# Substitutions in a minibinder against a Rhizobium C39 peptidase domain protein

The starting design was a helical minibinder of 83 residues that laid its first helix across a basic surface of the target, a cysteine peptidase family C39 domain-containing protein from Rhizobium.

Target sequence: MRFTHIAQSSPTGCGAACLAMIASRTLDEAASALFGGAKPQDQRTQWSHMRRGLEKLGIECRGRPKRVSSWDSIEGVALVAVSRVGENWHWVLFDAFDGLIYDPMKRSPTLQKRSRRKLVSFLSLRIAR

Starting binder sequence: QFDADASDEAAERAYLIAELEDDLVNGVIDYFYERPGSGDASIEQFWARFRALSLAELRRIYQLKKESPNNDAALDELFKRLQ

The two are predicted to dock like this:
């Protein structure tokens, strides 16, 4: 597996968990990259936070967030926003090379072919095979 | 009192467009996802109209985004202006 799975530590922590998995950092280091200092109670994130956090952690993105409706249209490694859970967008890390979804709400990665989540947008990452 | 103010406003305008596109993109996609006949062309046309908004309009949308954690107020105002 390309990534070590990291579950979110709070209901709002999916963005930090995704960054931690992508950059091989702790949840605290990922939260610091997203929010700049003391770890806030509310860790909800938007694409602007995610892109800046990735940049701080040295991860290069390919372009800007784009609409997506199918896992099969995503190549390589990507951050994916899925349908709202309540009033929060949910972030997952997707590895198309291995067909694995790293969902911070789960304890381990899952196969993409078993996912029924509604996809919203994605951002491809420049991560080698 | 010349091009310096115009240059500052152009830089602010570019910043606001980039921030708002990032932060509102999911809400915009979700809006069009639930509408019959919509697709990538509809979303692109929407963003083209968004980028044509005045600086005053962009400042207003940005302030509404800051006031609402889920961006609903900003999205509602944006759809009123562009639909």
């Amino acid at each position: 597996m390309r990534f070590t799975h990291i579950a979110q530590s709070s209901p709002t922590g999916c963005g930090a968990a995704c960054l931690a998995m992508i950059a091989s950092r702790t949840l605290d280091e990922a939260a610091s990259a997203l929010f700049g200092g003391a770890k806030p109670q509310d860790q909800r994130t938007q694409w602007s936070h995610m892109r800046r956090g990735l940049e701080k952690l040295g991860i290069e993105c390919r372009g800007r967030p784009k609409r997506v409706s199918s896992w099969d249209s995503i190549e390589g490694v990507a951050l994916v926003a899925v349908s709202r859970v309540g009033e929060n967008w949910h972030w997952v890390l997707f590895d198309a090379f291995d067909g694995l979804i790293y969902d911070p709400m789960k304890r381990s990665p899952t196969l993409q072919k078993r996912s029924r989540r509604k996809l919203v947008s994605f951002l491809s990452l420049r991560i080698a095979r | 009192q010349f091009d310096a103010d115009a240059s500052d406003e152009a830089a602010e305008r570019a910043y606001l467009i980039a921030e708002l596109e990032d932060d509102l993109v999911n809400g915009v996609i979700d809006y069009f996802y639930e509408r019959p006949g919509s697709g990538d062309a509809s979303i692109e046309q929407f963003w083209a109209r968004f980028r044509a908004l005045s600086l005053a309009e962009l400042r207003r949308i940005y302030q509404l985004k800051k006031e609402s954690p889920n961006n609903d107020a900003a999205l509602d105002e944006l759809f009123k202006r562009l639909q």

Nothing was measured in the laboratory: a predictive model supplied every structure and outcome.

At one end of the interface, binder Glu19, Glu21 and Asp22 formed salt bridges with a cluster made up of target Arg51, Arg52 and Arg64. In the middle, binder Asn26 and Ile29 rested against target Val120. Farther along, binder Asp30 and Glu34 paired with target Lys118, and Asp40, on the binder's second helix, with target Arg67. Each mutant was compared with the parent sequence, meaning the best design up to that point.

## Asn26Ile

Carrying Asn26Ile, the binder was predicted to bind far worse than the parent sequence. The asparagine had lain against target Trp89 and Val120 while hydrogen bonding to Ser121. An isoleucine side chain cannot form that bond, and the mutant, which could not be placed reliably on the target, was discarded.

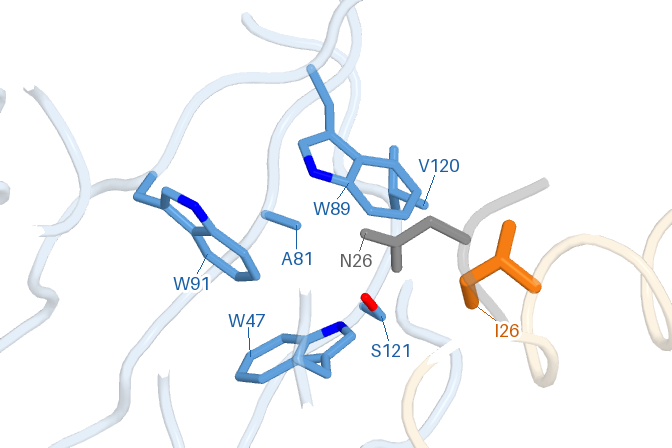
Binder Asn26Ile, with the old side chain gray, the new one orange, and target residues including Trp89, Val120 and Ser121 blue. The close-ups each come from a single predicted structure, whose polar contacts are dashed; a bond that most other predictions lack is treated as absent in the text.

## Asp40Asn

Once Asp40Asn was made, the modelled interaction was undermined. The amide kept the shape of aspartate but lacked the charge that had linked the second helix to target Arg67. No dependable binding arrangement emerged, and Asp40 was retained.

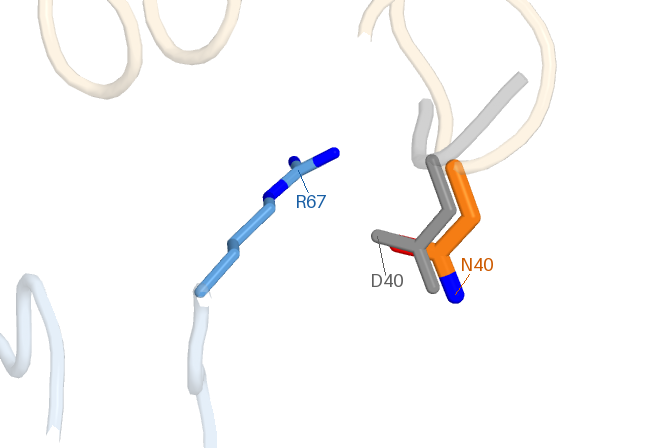
Binder Asp40Asn beside target Arg67.

## Asn71Leu

For Asn71Leu, predicted binding was about the same as for the parent sequence. This binder loop residue had hydrogen bonded to target Gln46, which leucine only grazed. The bond apparently contributed little, and the substitution was not adopted.

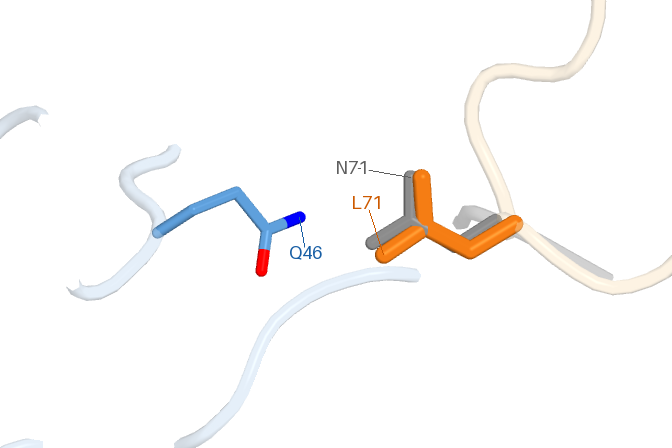
Binder Asn71Leu beside target Gln46.

## Asp30Met

Given Asp30Met, the model expected improved binding. The aspartate, on the first helix, had touched target Trp89 and paired with Lys118, whereas methionine settled against target Glu87, Asn88 and Val120. Packing by the flexible, nonpolar side chain may have outweighed the lost salt bridge. This mutant became the parent sequence.

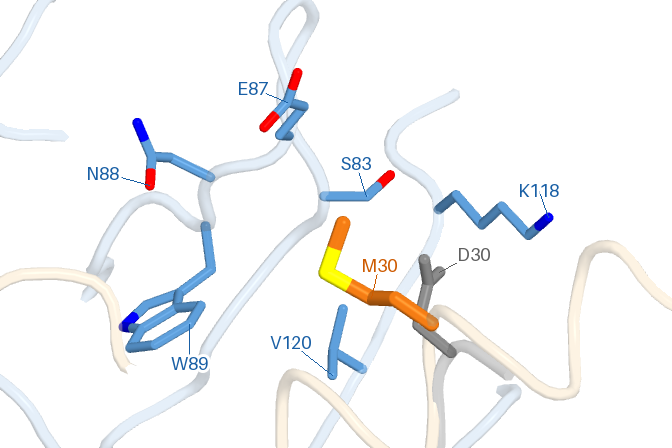
Binder Asp30Met among target Glu87, Asn88, Trp89, Lys118 and Val120.

## Asn26Ile alongside Met30

According to the model, Asn26Ile probably impaired recognition severely in this background too. The parent's asparagine now hydrogen bonded to target Trp47 as well as Ser121, bonds that isoleucine could not supply. The mutant had no convincing placement and was dropped.

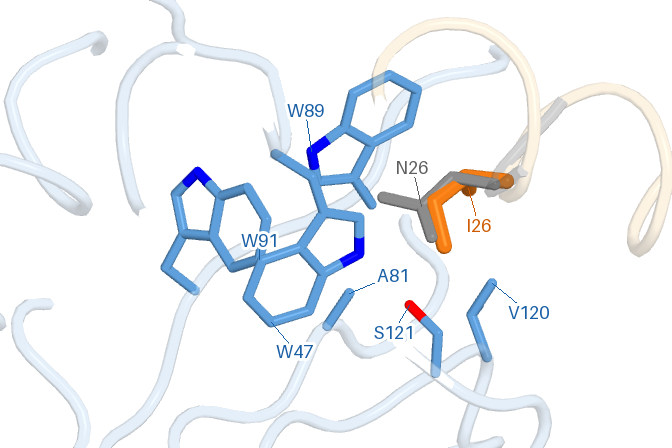
Binder Asn26Ile, laid onto the earlier design's pose, with target Trp47, Trp89, Val120 and Ser121.

## Tyr33Glu

The binder was changed by Tyr33Glu, and predicted binding was enhanced. The tyrosine had leaned on target Lys118 and hydrogen bonded to the backbone of Leu119. Glutamate instead formed salt bridges from the first helix to target Arg67 and Lys118, suggesting that an acid suited this basic patch better than a ring. The substitution was carried forward.

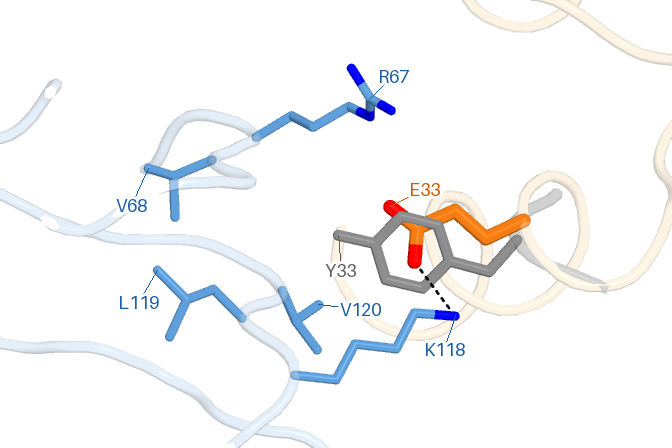
Binder Tyr33Glu with target Arg67, Lys118 and Leu119.

## Asp22His

Carrying Asp22His, the binder was expected to bind far worse than the parent sequence. The aspartate had sat against target Trp47 and bridged Arg51 and Arg64. Histidine, larger and mostly uncharged, was presumably a poor partner for these arginines. The model could not position the mutant with confidence, and Asp22 stayed.

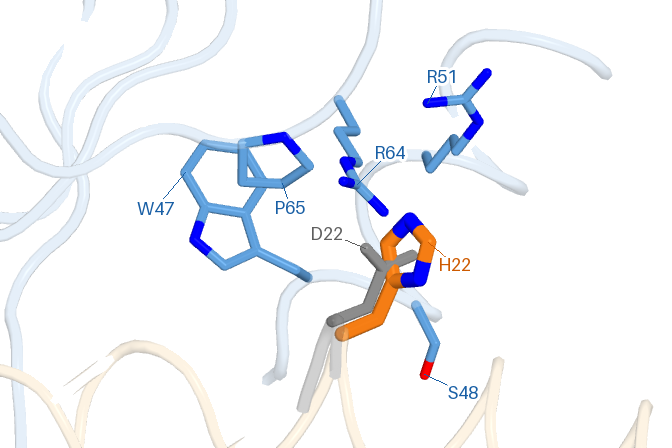
Binder Asp22His with target Trp47, Arg51 and Arg64.

## Asn26Ile alongside Met30 and Glu33

Once Asn26Ile was made in this parent sequence, the computed interaction was greatly weakened. The binder shifted, leaving isoleucine against target Lys66, Arg67 and Ser121 without the asparagine's hydrogen bonds. Although binder Asp23 gained contacts, Ala18, Asp22 and Ile29 lost interactions with target Arg64, Trp47 and Val120, respectively. The asparagine, which was kept, thus seemed to help hold the helix in register.

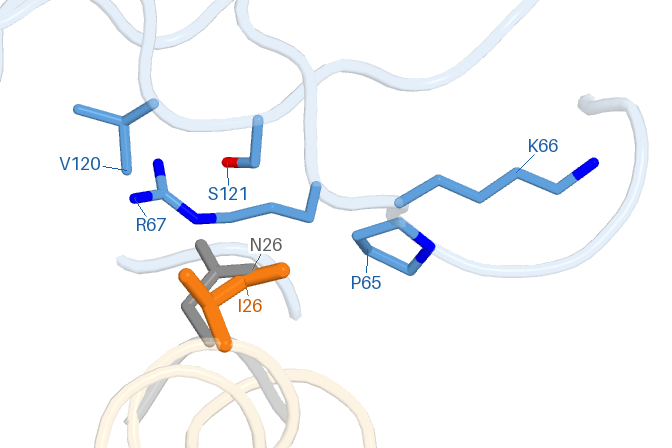
Binder Asn26Ile, with the old binder laid onto the new pose, near target Lys66, Arg67 and Ser121.

## Ala18Lys, Asp40His and Asn70Ser

For Ala18Lys, Asp40His and Asn70Ser together, the prediction was essentially unchanged binding. Lys18, on the binder's first helix, kept the backbone hydrogen bond to target Arg64 and packed against Arg51 and Arg64 despite their like charge. Binder His40 lost the salt bridge to target Arg67, and Ser70 lost the loop's faint contact with target Asn88. Gains and losses may have cancelled, and none of the substitutions was kept.

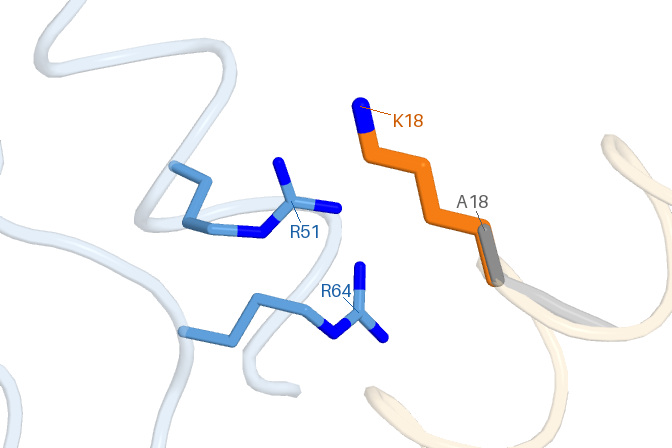
Binder Ala18Lys beside target Arg51 and Arg64.

## Asn26Ile, Lys65Gln and Asn70Gln

Given Asn26Ile, Lys65Gln and Asn70Gln, the model expected sharply diminished binding and found no reliable arrangement. Binder Lys65, on the third helix, and Asn70 had only brushed target Gln46 and Asn88, respectively. Asn26Ile was the likeliest cause, considering its behaviour alone, and the mutant was set aside.

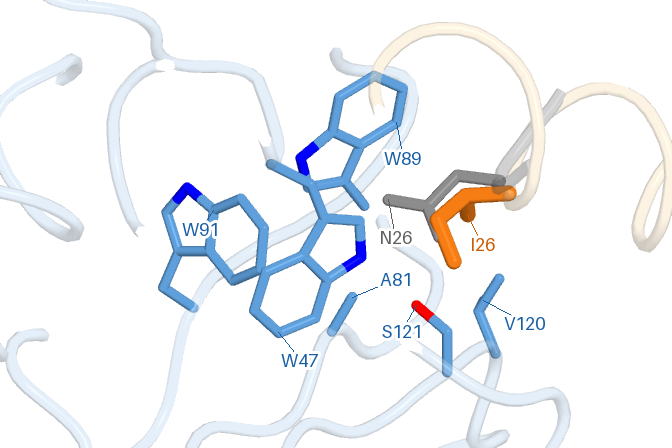
Binder Asn26Ile, superimposed on the earlier design's pose, among target Trp47, Trp89, Val120 and Ser121.

## Glu21Met

In the model, Glu21Met probably impaired recognition of the target. Glutamate had made only glancing contact with target Arg64 in this parent sequence, while methionine lay against it. These contacts did not explain the decline, though removing negative charge near the arginine cluster may have mattered. The parent sequence stood.

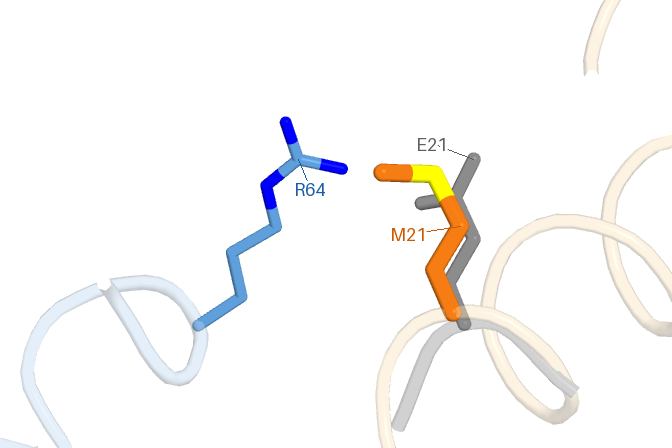
Binder Glu21Met beside target Arg64.

## Ile29Phe

The binder was changed by Ile29Phe, and a large loss of predicted binding followed. Isoleucine had fitted against target Arg67 and Val120. Phenylalanine also reached target Lys66 and Ser121, but binder Glu33 lost its salt bridge to Arg67. The ring may have crowded that arginine, so that wider contact cost a useful charge pair. Ile29 was retained.

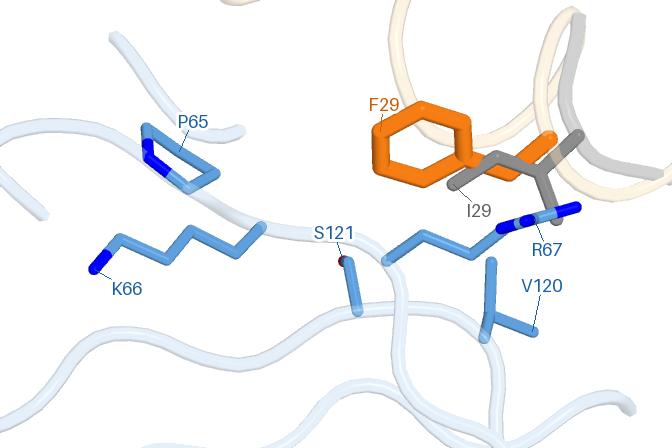
Binder Ile29Phe with target Lys66, Arg67, Val120 and Ser121.

## Ala6Phe, Ala18Asp and Glu19Thr

Carrying Ala6Phe, Ala18Asp and Glu19Thr, the binder was predicted to bind better than the parent sequence. Binder Asp18 kept the backbone hydrogen bond to target Arg64 and added salt bridges to Arg51, Arg52 and Arg64. Binder Thr19 replaced a salt bridge to target Arg52 with a hydrogen bond, while binder loop position 6 made no lasting contact before or after. The new carboxylate looked the most useful change, although this mutant alone could not establish that. All three substitutions were carried forward.

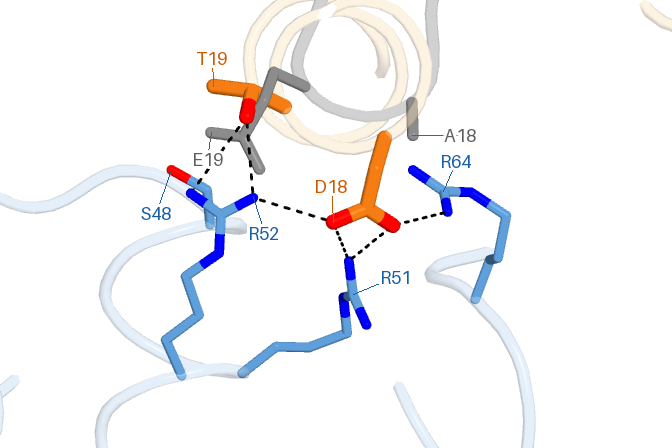
Binder Ala18Asp and Glu19Thr with target Ser48, Arg51, Arg52 and Arg64.

## Asp18Ala

Once Asp18Ala was made, the predicted interaction was weakened. Alanine gave up the salt bridges to the arginine cluster and made no persistent target contact, and binder Thr19 lost its hydrogen bond to target Arg52. This reversion isolated position 18 and indicated that the aspartate, which was retained, contributed in its own right.

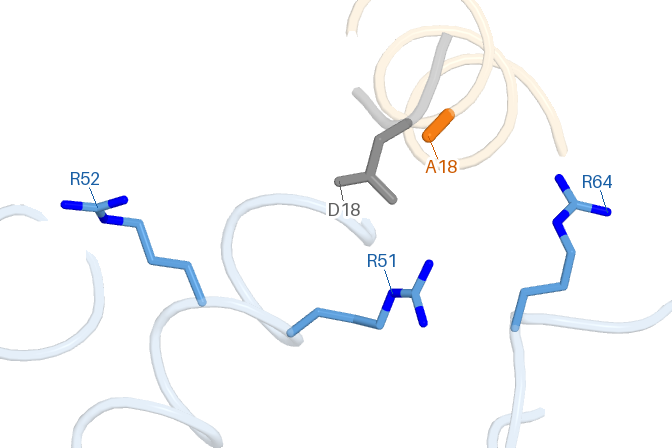
Binder Asp18Ala with target Arg51, Arg52 and Arg64.

## Asp22Asn

For Asp22Asn, computed binding was far weaker than for the parent sequence. Salt bridges to target Arg51 and Arg64, along with the surrounding packing, gave way to a hydrogen bond to Arg51. Binder Asp18 also lost its pairing with target Arg51 and Arg52. Because asparagine is nearly the same size as aspartate, charge was probably the decisive property. The mutant was discarded.

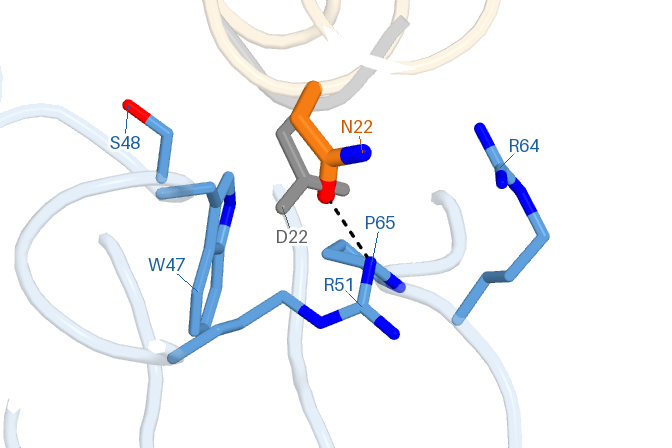
Binder Asp22Asn with target Trp47, Ser48, Arg51, Arg64 and Pro65.

## Thr19Asp

Given Thr19Asp, the model expected diminished binding. The hydrogen bond to target Arg52 became a salt bridge, but binder Asp18 lost its own bridge to that arginine, and binder Met30 lost contact with target Trp89. The adjacent aspartates may have competed for one partner. Thr19 stayed.

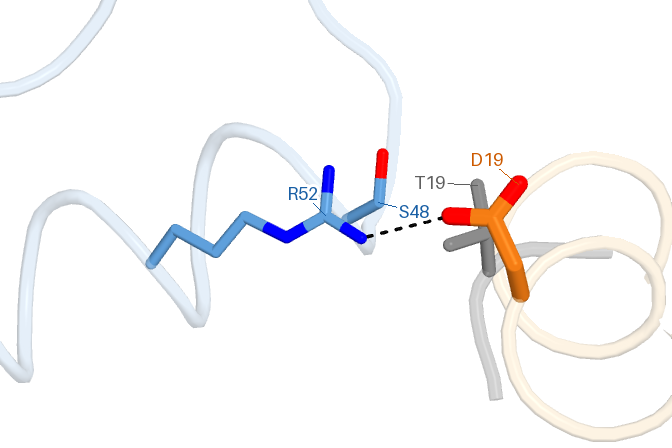
Binder Thr19Asp beside target Ser48 and Arg52.

## Glu21Met alongside Phe6, Asp18 and Thr19

According to the model, Glu21Met probably enhanced recognition in this background. Methionine preserved the glutamate's packing against target Arg64 without its salt bridge, and the binder's own Arg51 came near that like-charged residue, so the contacts offered no clear reason for the gain. Possibly, with binder Asp18 now supplying charge to the cluster, a nonpolar residue had become affordable where it had earlier been costly. This mutant became the parent sequence.

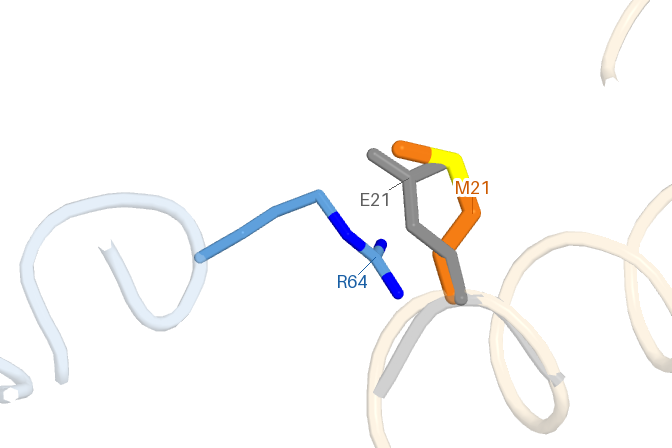
Binder Glu21Met with target Arg64.

## Asp22Trp, Gly27Trp and Glu33Tyr

The binder was changed by Asp22Trp, Gly27Trp and Glu33Tyr, and predicted binding was impaired. Binder Trp22 spread over the aspartate's former site and reached target Leu123. Binder Trp27 lay against target Asn88 and Trp89, where glycine had scarcely made contact, and binder Tyr33 hydrogen bonded to target Arg67 and the Leu119 backbone. However, the salt bridges from positions 22 and 33 vanished, and binder Asp18 and Thr19 lost their bonds to target Arg52. Aromatic packing apparently did not repay these losses, though no single substitution could be blamed. None was kept.

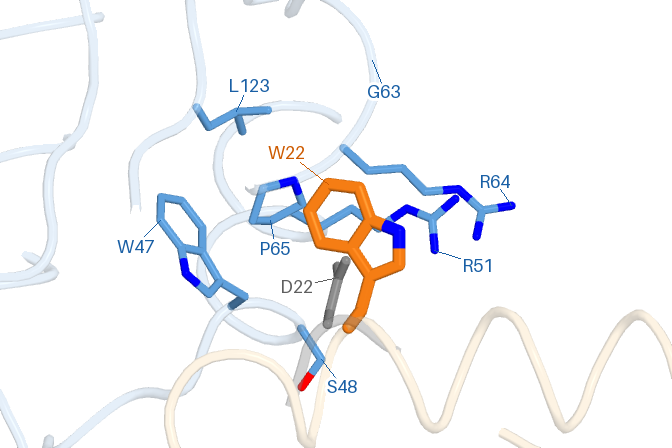
Binder Asp22Trp among target Trp47, Ser48, Arg51, Arg64, Pro65 and Leu123.

## Asp18Ala alongside Met21

Carrying Asp18Ala, the binder was predicted to bind far worse than the parent sequence. Alanine kept only the backbone hydrogen bond to target Arg64, while binder Thr19 lost its bond to target Arg52 and binder Met21 its packing against target Arg64. The penalty exceeded that of the earlier reversion, perhaps because binder Glu21 was no longer there to compensate. Asp18 was retained.

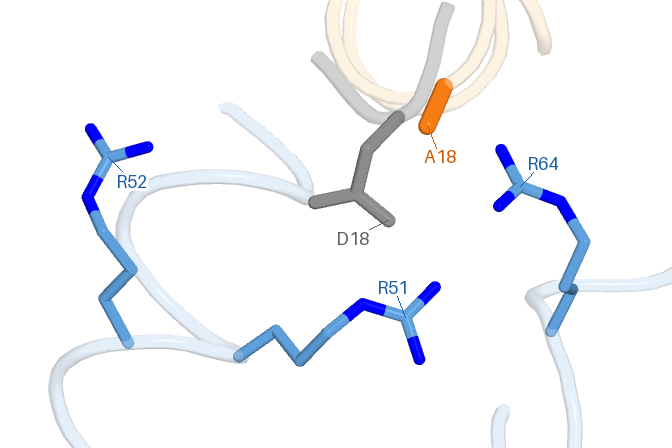
Binder Asp18Ala beside target Arg51, Arg52 and Arg64.

## The final design and what the target favored

The best design combined Ala6Phe, Ala18Asp, Glu19Thr, Glu21Met, Asp30Met and Tyr33Glu. Its interface was modelled with confidence, and its predicted binding was far better than that of the starting design.

Final binder sequence: QFDADFSDEAAERAYLIDTLMDDLVNGVIMYFEERPGSGDASIEQFWARFRALSLAELRRIYQLKKESPNNDAALDELFKRLQ

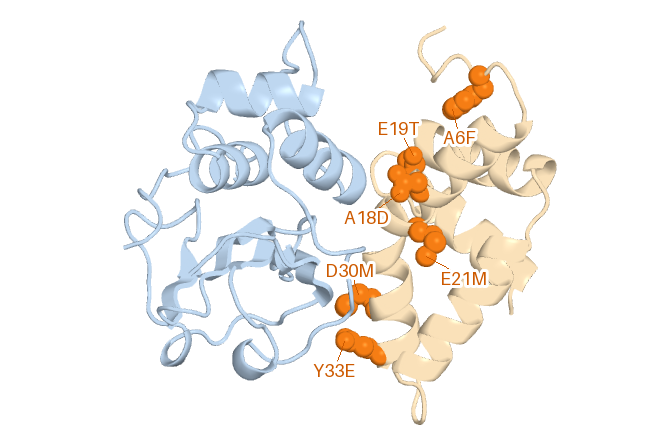
The final complex, with the target pale blue, the binder pale orange, and side chains that differ from the start as orange spheres.

The predictions favored a helix with precisely placed acids at both ends of its binding face. Binder Asp18 and Asp22 engaged the cluster of target Arg51, Arg52 and Arg64, while binder Glu33 paired with target Arg67 and Lys118. Binder Asp40 also paired with target Arg67, although its loss was tolerated in one combined mutant.

Between these ends, the model preferred asparagine at binder position 26, hydrogen bonding to target Trp47 and Ser121, with isoleucine at 29 and methionine at 30 packing around target Val120 and Trp89. Threonine was preferred to aspartate at binder position 19, and methionine was favored at 21 only in the background containing Asp18.

The predictions argued against neutralizing binder Asp18 or Asp22, exchanging Asn26 for isoleucine, or enlarging Ile29 to phenylalanine. Neither extra negative charge nor extra contact area reliably helped, and both were disfavored where they came at the expense of existing salt bridges to the target's arginines.